Interviewer: The target is a signal transduction histidine kinase dimerisation/phosphoacceptor domain-containing protein from Nitrososphaerota, possibly just one domain of it.

Target sequence: MPVFIDEHFIDADSLNLFKNLINKESESHISTNEMFFNHIQQKLYCILDAPNEQSIRDYHDKFGIKCNLIMQVQQIAFGNQNNSEKLRVIGELAARLAHDLRNPLSVIKNVVEIMESKPRLRIEEKVICYGRLHRAVNRISHQ

Starting binder: NRVFFSRDDIRLLFRAADVLIDFLEEDDDDDNRDAVDELRRLVERLADRFNEDDDDDDRRFIAAELVRILRVLIELLRQ

Predicted structure:
């Protein structure tokens, strides 16, 4: 999901109210990850995950919050290790976690749909369905 | 490493638990009745917590408990 930075003018007295509004109202498509406040300029910068810029504007419009600036960014980490190595490791871990969960969750969904569609299972169907569920649930537990 | 579950993933786990409990209740096995009743109550408490809170730590806790419950339900069904 794309990452954005947006900018708000906000005085220091309003910071807690703004933070509480964001924490209390959760949208499935938008996640506010971090906030950075500049006391001298009275500007708040938010780091958000969102599908696009307009969704961020719509989200803040719900609360009467105006964005001075919205721009898409890429997070770059600095440290003792080079940035391309960190980004590669993070990307590989995220892809592995998504893949490891999607397969067993898809099996659970498929078996559950079969069981919901039948008033009862034959003995052979029980062995197959319960076996598939058992293996899928164990994969989630151990991954 | 943290395992990430979406809210839809957790809804699927609840749906799975409900279906497995329904199959166990139809088995007419009195030996399992108290265990199945307790597991249903546990699932209901987790569902109440899930509907009241959208915290990442709660989501992770609820998913882990549901996976544990699913393992028990499957073992009862496979007996």
């Amino acid at each position: 999901m794309p990452v954005f930075i947006d900018e708000h003018f906000i005085d220091a007295d309003s910071l807690n109210l703004f933070k509480n509004l964001i924490n209390k109202e959760s949208e499935s498509h938008i996640s506010t990850n971090e906030m950075f406040f500049n006391h001298i300029q009275q500007k708040l910068y938010c780091i958000l995950d969102a599908p696009n810029e307009q969704s961020i504007r719509d989200y803040h419009d719900k609360f009467g919050i105006k964005c001075n600036l919205i721009m898409q960014v890429q997070q770059i980490a600095f440290g003792n290790q080079n940035n391309s190595e960190k980004l590669r490791v993070i990307g590989e871990l995220a892809a592995r976690l998504a893949h490891d969960l999607r397969n067993p969750l898809s099996v659970i969904k498929n078996v559950v749909e079969i069981m919901e569609s039948k008033p009862r299972l034959r003995i052979e169907e029980k062995v197959i369905c319960y076996g598939r569920l058992h293996r899928a649930v164990n994969r989630i537990s151990h991954q | 490493n943290r395992v990430f579950f979406s809210r839809d993933d957790i809804r699927l786990l609840f749906r799975a638990a409900d279906v497995l409990i329904d199959f166990l209740e139809e088995d007419d096995d009195d030996d399992n009745r108290d265990a199945v009743d307790e597991l249903r109550r546990l699932v209901e408490r987790l569902a109440d917590r899930f509907n009241e809170d959208d915290d990442d730590d709660d989501r992770r806790f609820i998913a882990a408990e549901l996976v544990r419950i699913l393992r028990v339900l499957i073992e009862l069904l496979r007996q």

Designer: Every structure and outcome here is computed, and none has been confirmed by experiment.

Interviewer: Should we consider R71->I in the binder a downgrade from the starting design?

Designer: No, it is predicted to be a lateral move, so we keep arginine. In helix 3, R71 rests against the target's V137 and hydrogen-bonds to N138. Isoleucine keeps only the packing, which suggests that the hydrogen bond adds little.

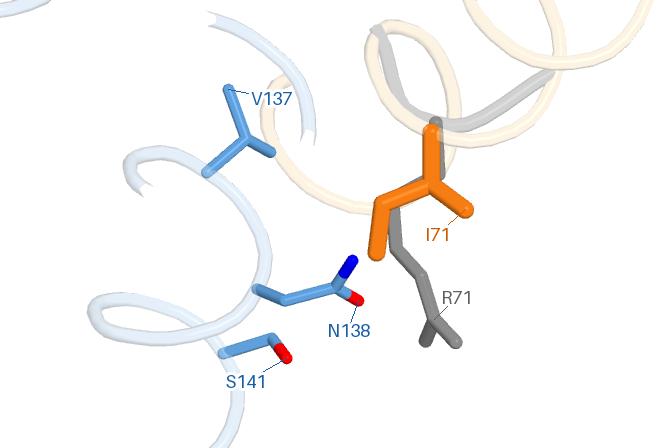
Binder mutation R71->I near target V137, N138 and S141, with the old side chain gray, the new one orange and target residues blue. Here and below, any dashes link polar atoms that lie close in one sampled model; the description keeps to bonds found in a majority of the models.

Interviewer: Is V67->I + R78->F worth making?

Designer: Probably not; predicted binding falls sharply. In helix 3, V67 touches the target's S141, while R78 lies against Y130 and H134 and hydrogen-bonds to the latter. The candidate has no reliable placement on the target, and neither mutation can be blamed individually.

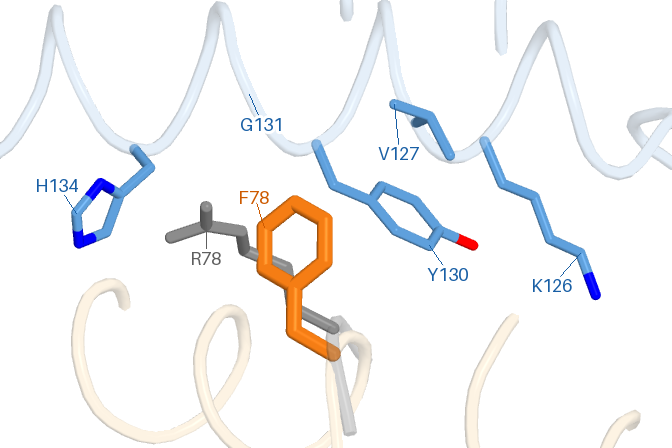
R78->F, laid onto the earlier design's pose, near target Y130 and H134.

Interviewer: After L12->R, does the binder hold the target more or less tightly?

Designer: Much less tightly, the prediction says. L12, in helix 1, nestles against the target's L105, I108 and K109. With arginine, no convincing complex forms, probably because a positive charge suits neither the hydrophobic patch nor the neighboring lysine.

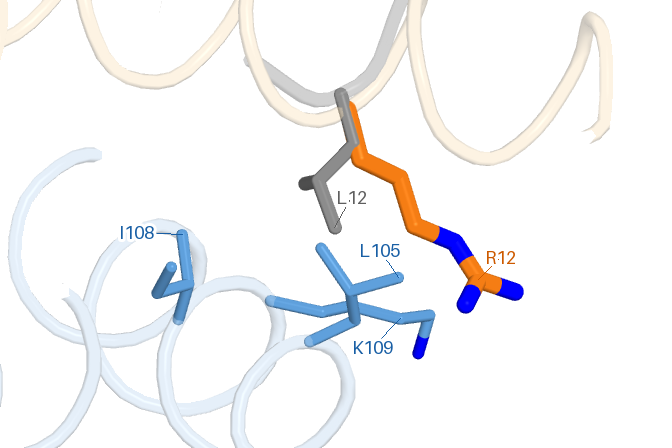
L12->R beside target L105, I108 and K109.

Interviewer: Would F5->A be a step down?

Designer: Yes, a large predicted one. F5 reaches from a loop to the target's I140, whereas alanine makes no lasting contact. The binder's F4 picks up I140 instead, but apparently cannot replace the original ring.

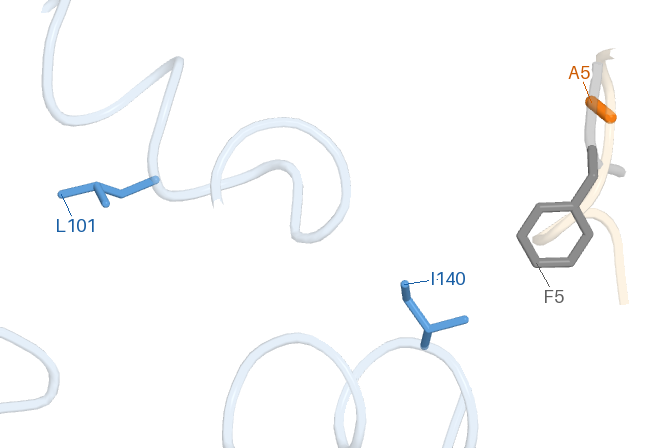
F5->A near target L101 and I140.

Interviewer: What about L70->F? Worth it?

Designer: Probably not; binding is expected to fall. Leucine in helix 3 touches the target's V137, and phenylalanine also reaches I108 and L133. However, the binder's L12, R15 and V67 lose their packing with I108, V112 and S141, respectively. The bigger ring may be prying its neighbors away.

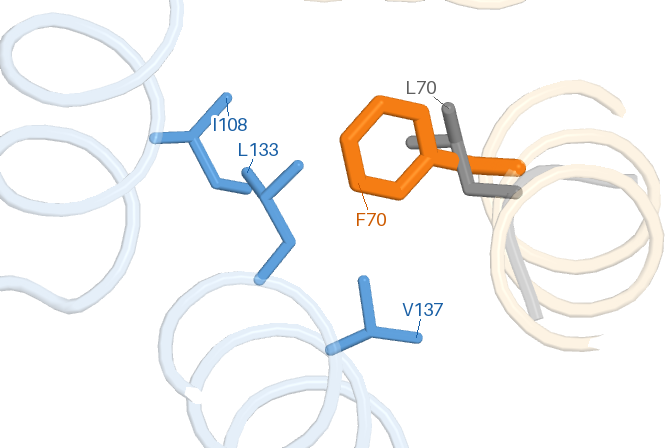
L70->F among target I108, L133 and V137.

Interviewer: Does V3->I tighten or loosen binding?

Designer: Apparently neither; predicted binding is about the same. This loop valine only grazes the target's Q143. Isoleucine settles against I140 and Q143 and the binder shifts position, but the added contact brings no clear benefit, so valine stays.

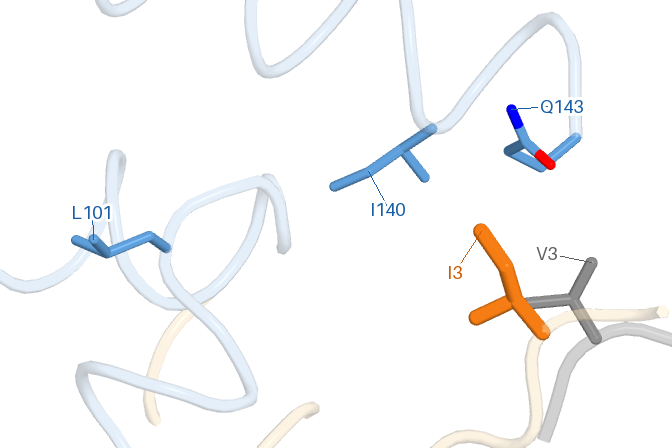
V3->I near target L101, I140 and Q143.

Interviewer: Is A16->N a downgrade from the best design so far?

Designer: Yes, a severe predicted downgrade. A16, in helix 1, just brushes the target's I108 and V112, yet asparagine leaves the binding arrangement uncertain. I infer that there is little room for a larger, polar group against those hydrophobic residues.

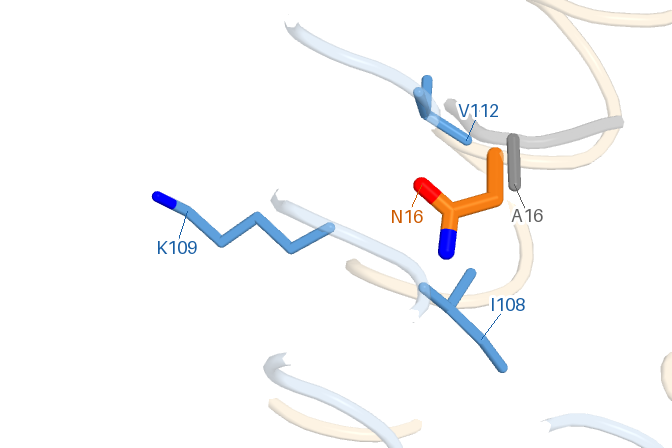
A16->N facing target I108, K109 and V112.

Interviewer: Would L12->K + L13->M pay off?

Designer: Probably not; a steep loss is predicted. L12 normally meets the target's L105, I108 and K109, while its helix neighbor L13 skims L105 and I108. This candidate finds no dependable fit. The earlier arginine result makes the charge at 12 a suspect, but methionine's share is unknown.

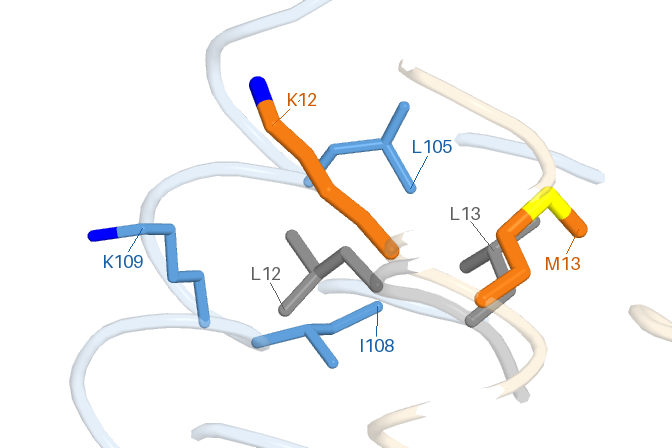
L12->K + L13->M beside target L105, I108 and K109.

Interviewer: With R15->L, is binding stronger or weaker?

Designer: Far weaker, as modelled. R15, in helix 1, lies against the target's V112 and forms a salt bridge with E116. Leucine cannot pair with that glutamate, which may explain why the complex is no longer well defined.

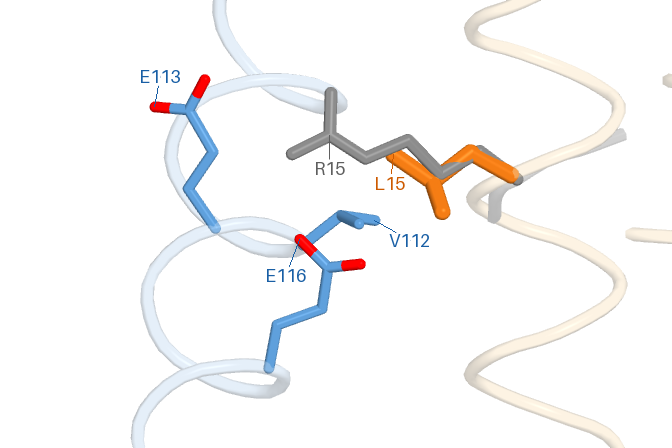
R15->L near target V112, E113 and E116.

Interviewer: Should L20->Q count as a setback?

Designer: Yes, a major one in the prediction. L20, also in helix 1, packs against the target's M115 and L133. Glutamine gives no trustworthy arrangement, plausibly because its amide gives up water without finding hydrogen-bond partners on that oily surface.

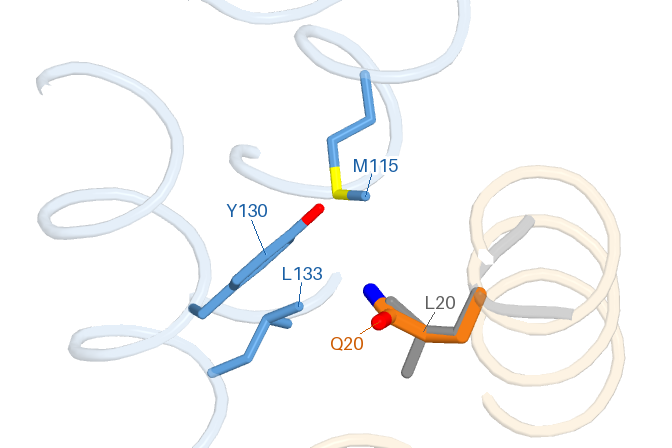
L20->Q, laid onto the earlier design's pose, near target M115, Y130 and L133.

Interviewer: Is there anything to gain from L77->V?

Designer: Probably not; expected binding drops heavily. L77, near the end of helix 3, leans on the target's Y130. With valine, the binder's placement is unresolved. The shorter side chain may fall short of the ring, and valine also favors helices less.

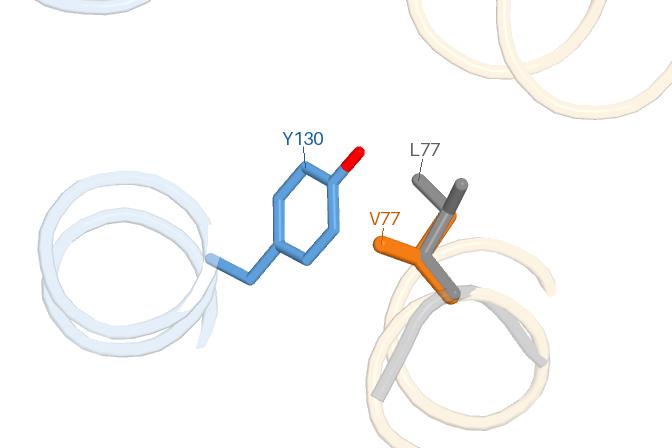
L77->V, laid onto the earlier design's pose, beside target Y130.

Interviewer: After F23->L, is the grip firmer or looser?

Designer: Much looser, the prediction suggests. F23, in helix 1, fits against the target's M115 and L121. Leucine loses L121 and only grazes M115 and Y130. Hydrophobicity alone seems insufficient here; a flat ring may fill the space better.

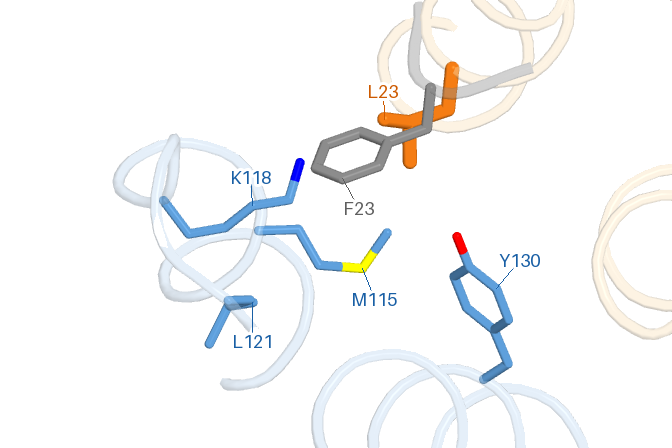
F23->L near target M115, K118, L121 and Y130.

Interviewer: Does R15->K + R78->S leave us worse off?

Designer: Yes, it is a predicted downgrade. Lysine keeps the salt bridge to the target's E116 but loses V112. Serine gives up the packing and hydrogen bond with H134 and scarcely reaches Y130. Either mutation could be responsible, though the surviving salt bridge may explain why the loss is milder than with R15->L.

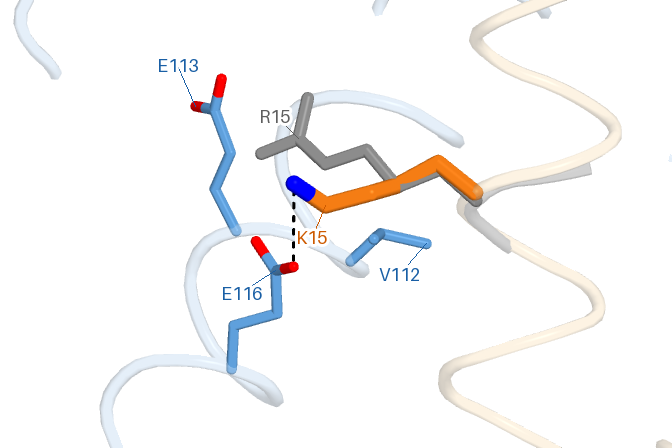
R15->K near target V112, E113 and E116.

Interviewer: Is I74->L worth a try?

Designer: Probably not; the predicted loss is large. I74, in helix 3, sits against the target's L133, H134 and V137. Leucine trades V137 for Y130, and the binder's R78 loses its own contact with Y130. The two side chains are the same size, so the position of the branch seems to matter.

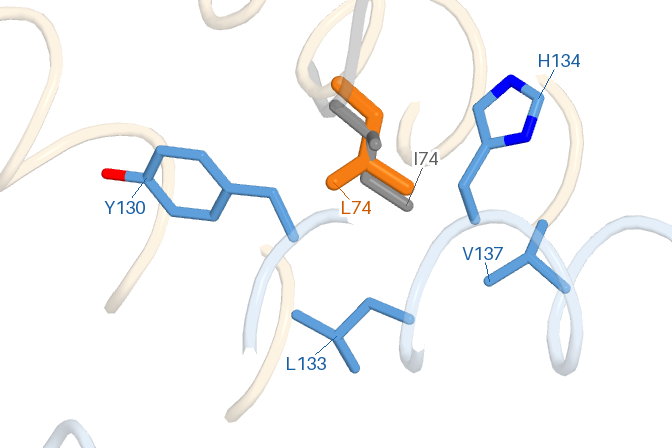
I74->L among target Y130, L133, H134 and V137.

Interviewer: Does R78->I make binding more or less avid?

Designer: Neither, it seems; the prediction hardly changes, and we keep arginine. Isoleucine loses the hydrogen bond to the target's H134 but still packs against Y130 and H134, and also touches the target's L17. Either that bond is dispensable or the new contact compensates.

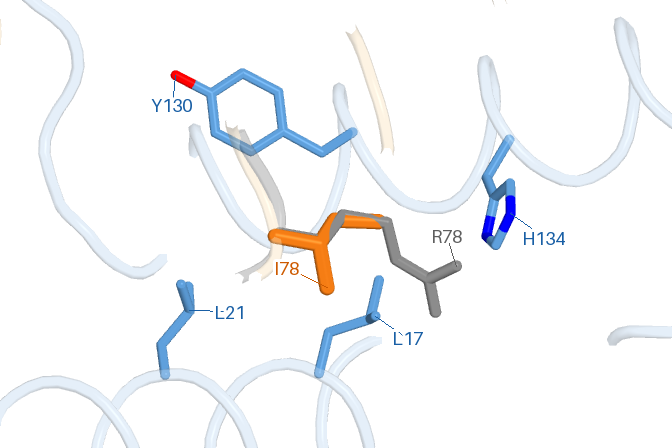
R78->I, with the old binder laid onto the new pose, near target L17, L21, Y130 and H134.

Interviewer: Should we regard D22->R as a downgrade?

Designer: No, it is a predicted upgrade and becomes the best design so far. D22, in helix 1, has no stable contact with the target. Arginine hydrogen-bonds to the backbone of the target's M115, and the binder's F23 gains contact with R120. Unlike aspartate, arginine has the reach and donor groups to engage a backbone carbonyl, which may account for the gain.

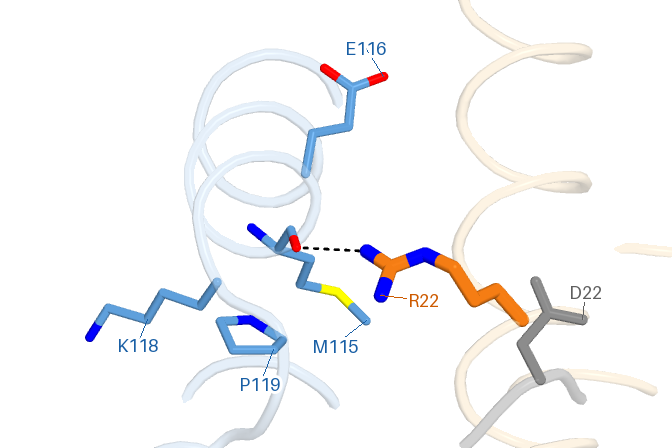
D22->R near target M115, E116, K118 and P119.

Interviewer: With R22 in place, is L77->Y worth adding?

Designer: Probably not; binding is predicted to weaken. Tyrosine keeps the target's Y130 and adds K126, which also forms a salt bridge with the binder's D27. The binder's L20 gains Y130 and L133 but loses M115, while V19 loses V112 and I74 loses V137. The bulkier side chain seems to rearrange the interface at a net cost, so leucine stays.

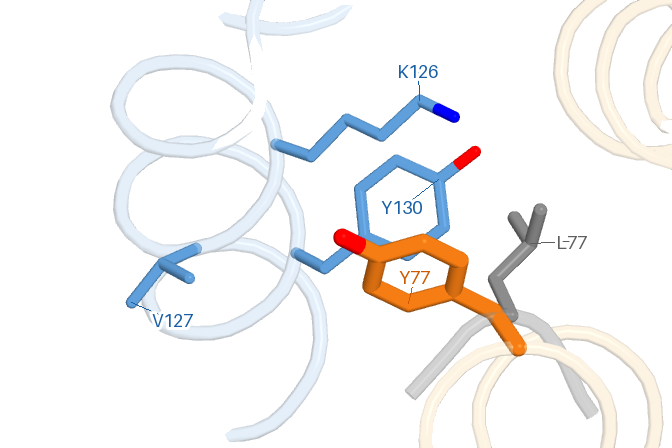
L77->Y near target K126, V127 and Y130.

Interviewer: After F23->H + V67->L, does the R22 design bind more or less tightly?

Designer: More tightly, according to the prediction, so both mutations are kept. Histidine loses the target's R120 but preserves ring packing against M115 and L121 and adds a hydrogen bond to the M115 backbone. Leucine at 67 moves the contact from polar S141 to hydrophobic I140. Both changes make chemical sense, but neither can be credited alone.

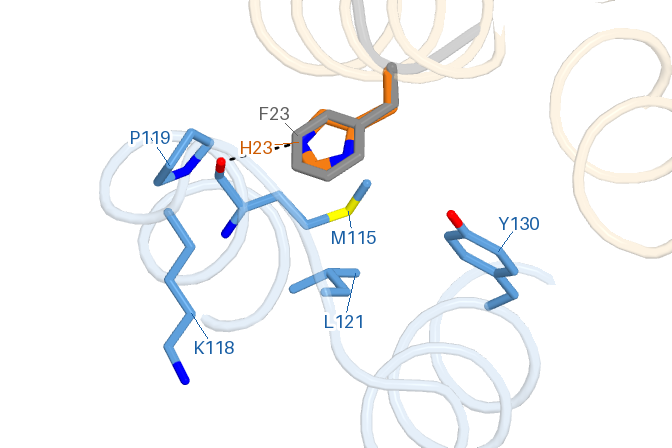
F23->H, with the old binder laid onto the new pose, near target M115, K118, P119, L121 and Y130.

Interviewer: Which design is best overall?

Designer: The one carrying D22->R + F23->H + V67->L. Its predicted binding is far better than the starting design's, and its interface is modelled with confidence. In that model, the binder's E26 forms a salt bridge with the target's R120, and R71 hydrogen-bonds to S141. H23 bonds to the M115 backbone, but R22 is no longer among the main contacts, so its continuing role is uncertain.

Final binder: NRVFFSRDDIRLLFRAADVLIRHLEEDDDDDNRDAVDELRRLVERLADRFNEDDDDDDRRFIAAELLRILRVLIELLRQ

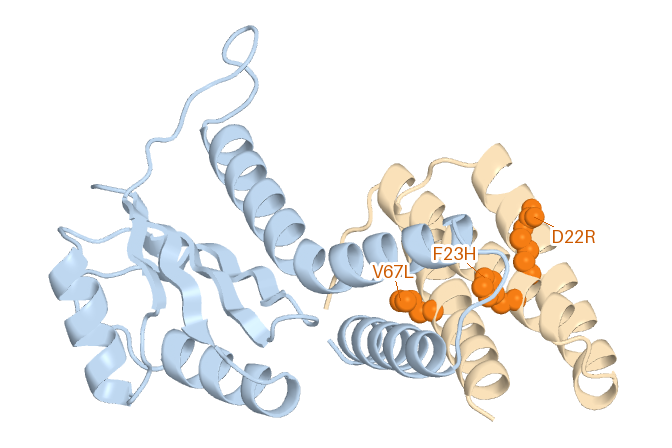
The whole final complex, with the target pale blue, the binder pale orange and side chains that differ from the start as orange spheres.

Interviewer: What does this target want from a binder?

Designer: The predictions favor closely fitted hydrophobic side chains along its helices. On the binder's loop and helix 1, that means F5 against the target's I140, L12 against L105 and I108, a small A16, and L20 against M115. On helix 3, they favor L70 against V137, I74 against L133 and H134, and L77 against Y130.

They also favor a positive charge at binder position 15 for the target's E116, arginine at 22, and a ring at 23, with histidine there doing well alongside leucine at 67. Positions 3, 71 and 78 each tolerate isoleucine without gaining from it.

They argue against charged or polar groups at 12, 16 and 20, shrinking 5 or 77, changing the branching at 74, and bulky rings at 70 or 77, where new contacts come at the expense of existing ones.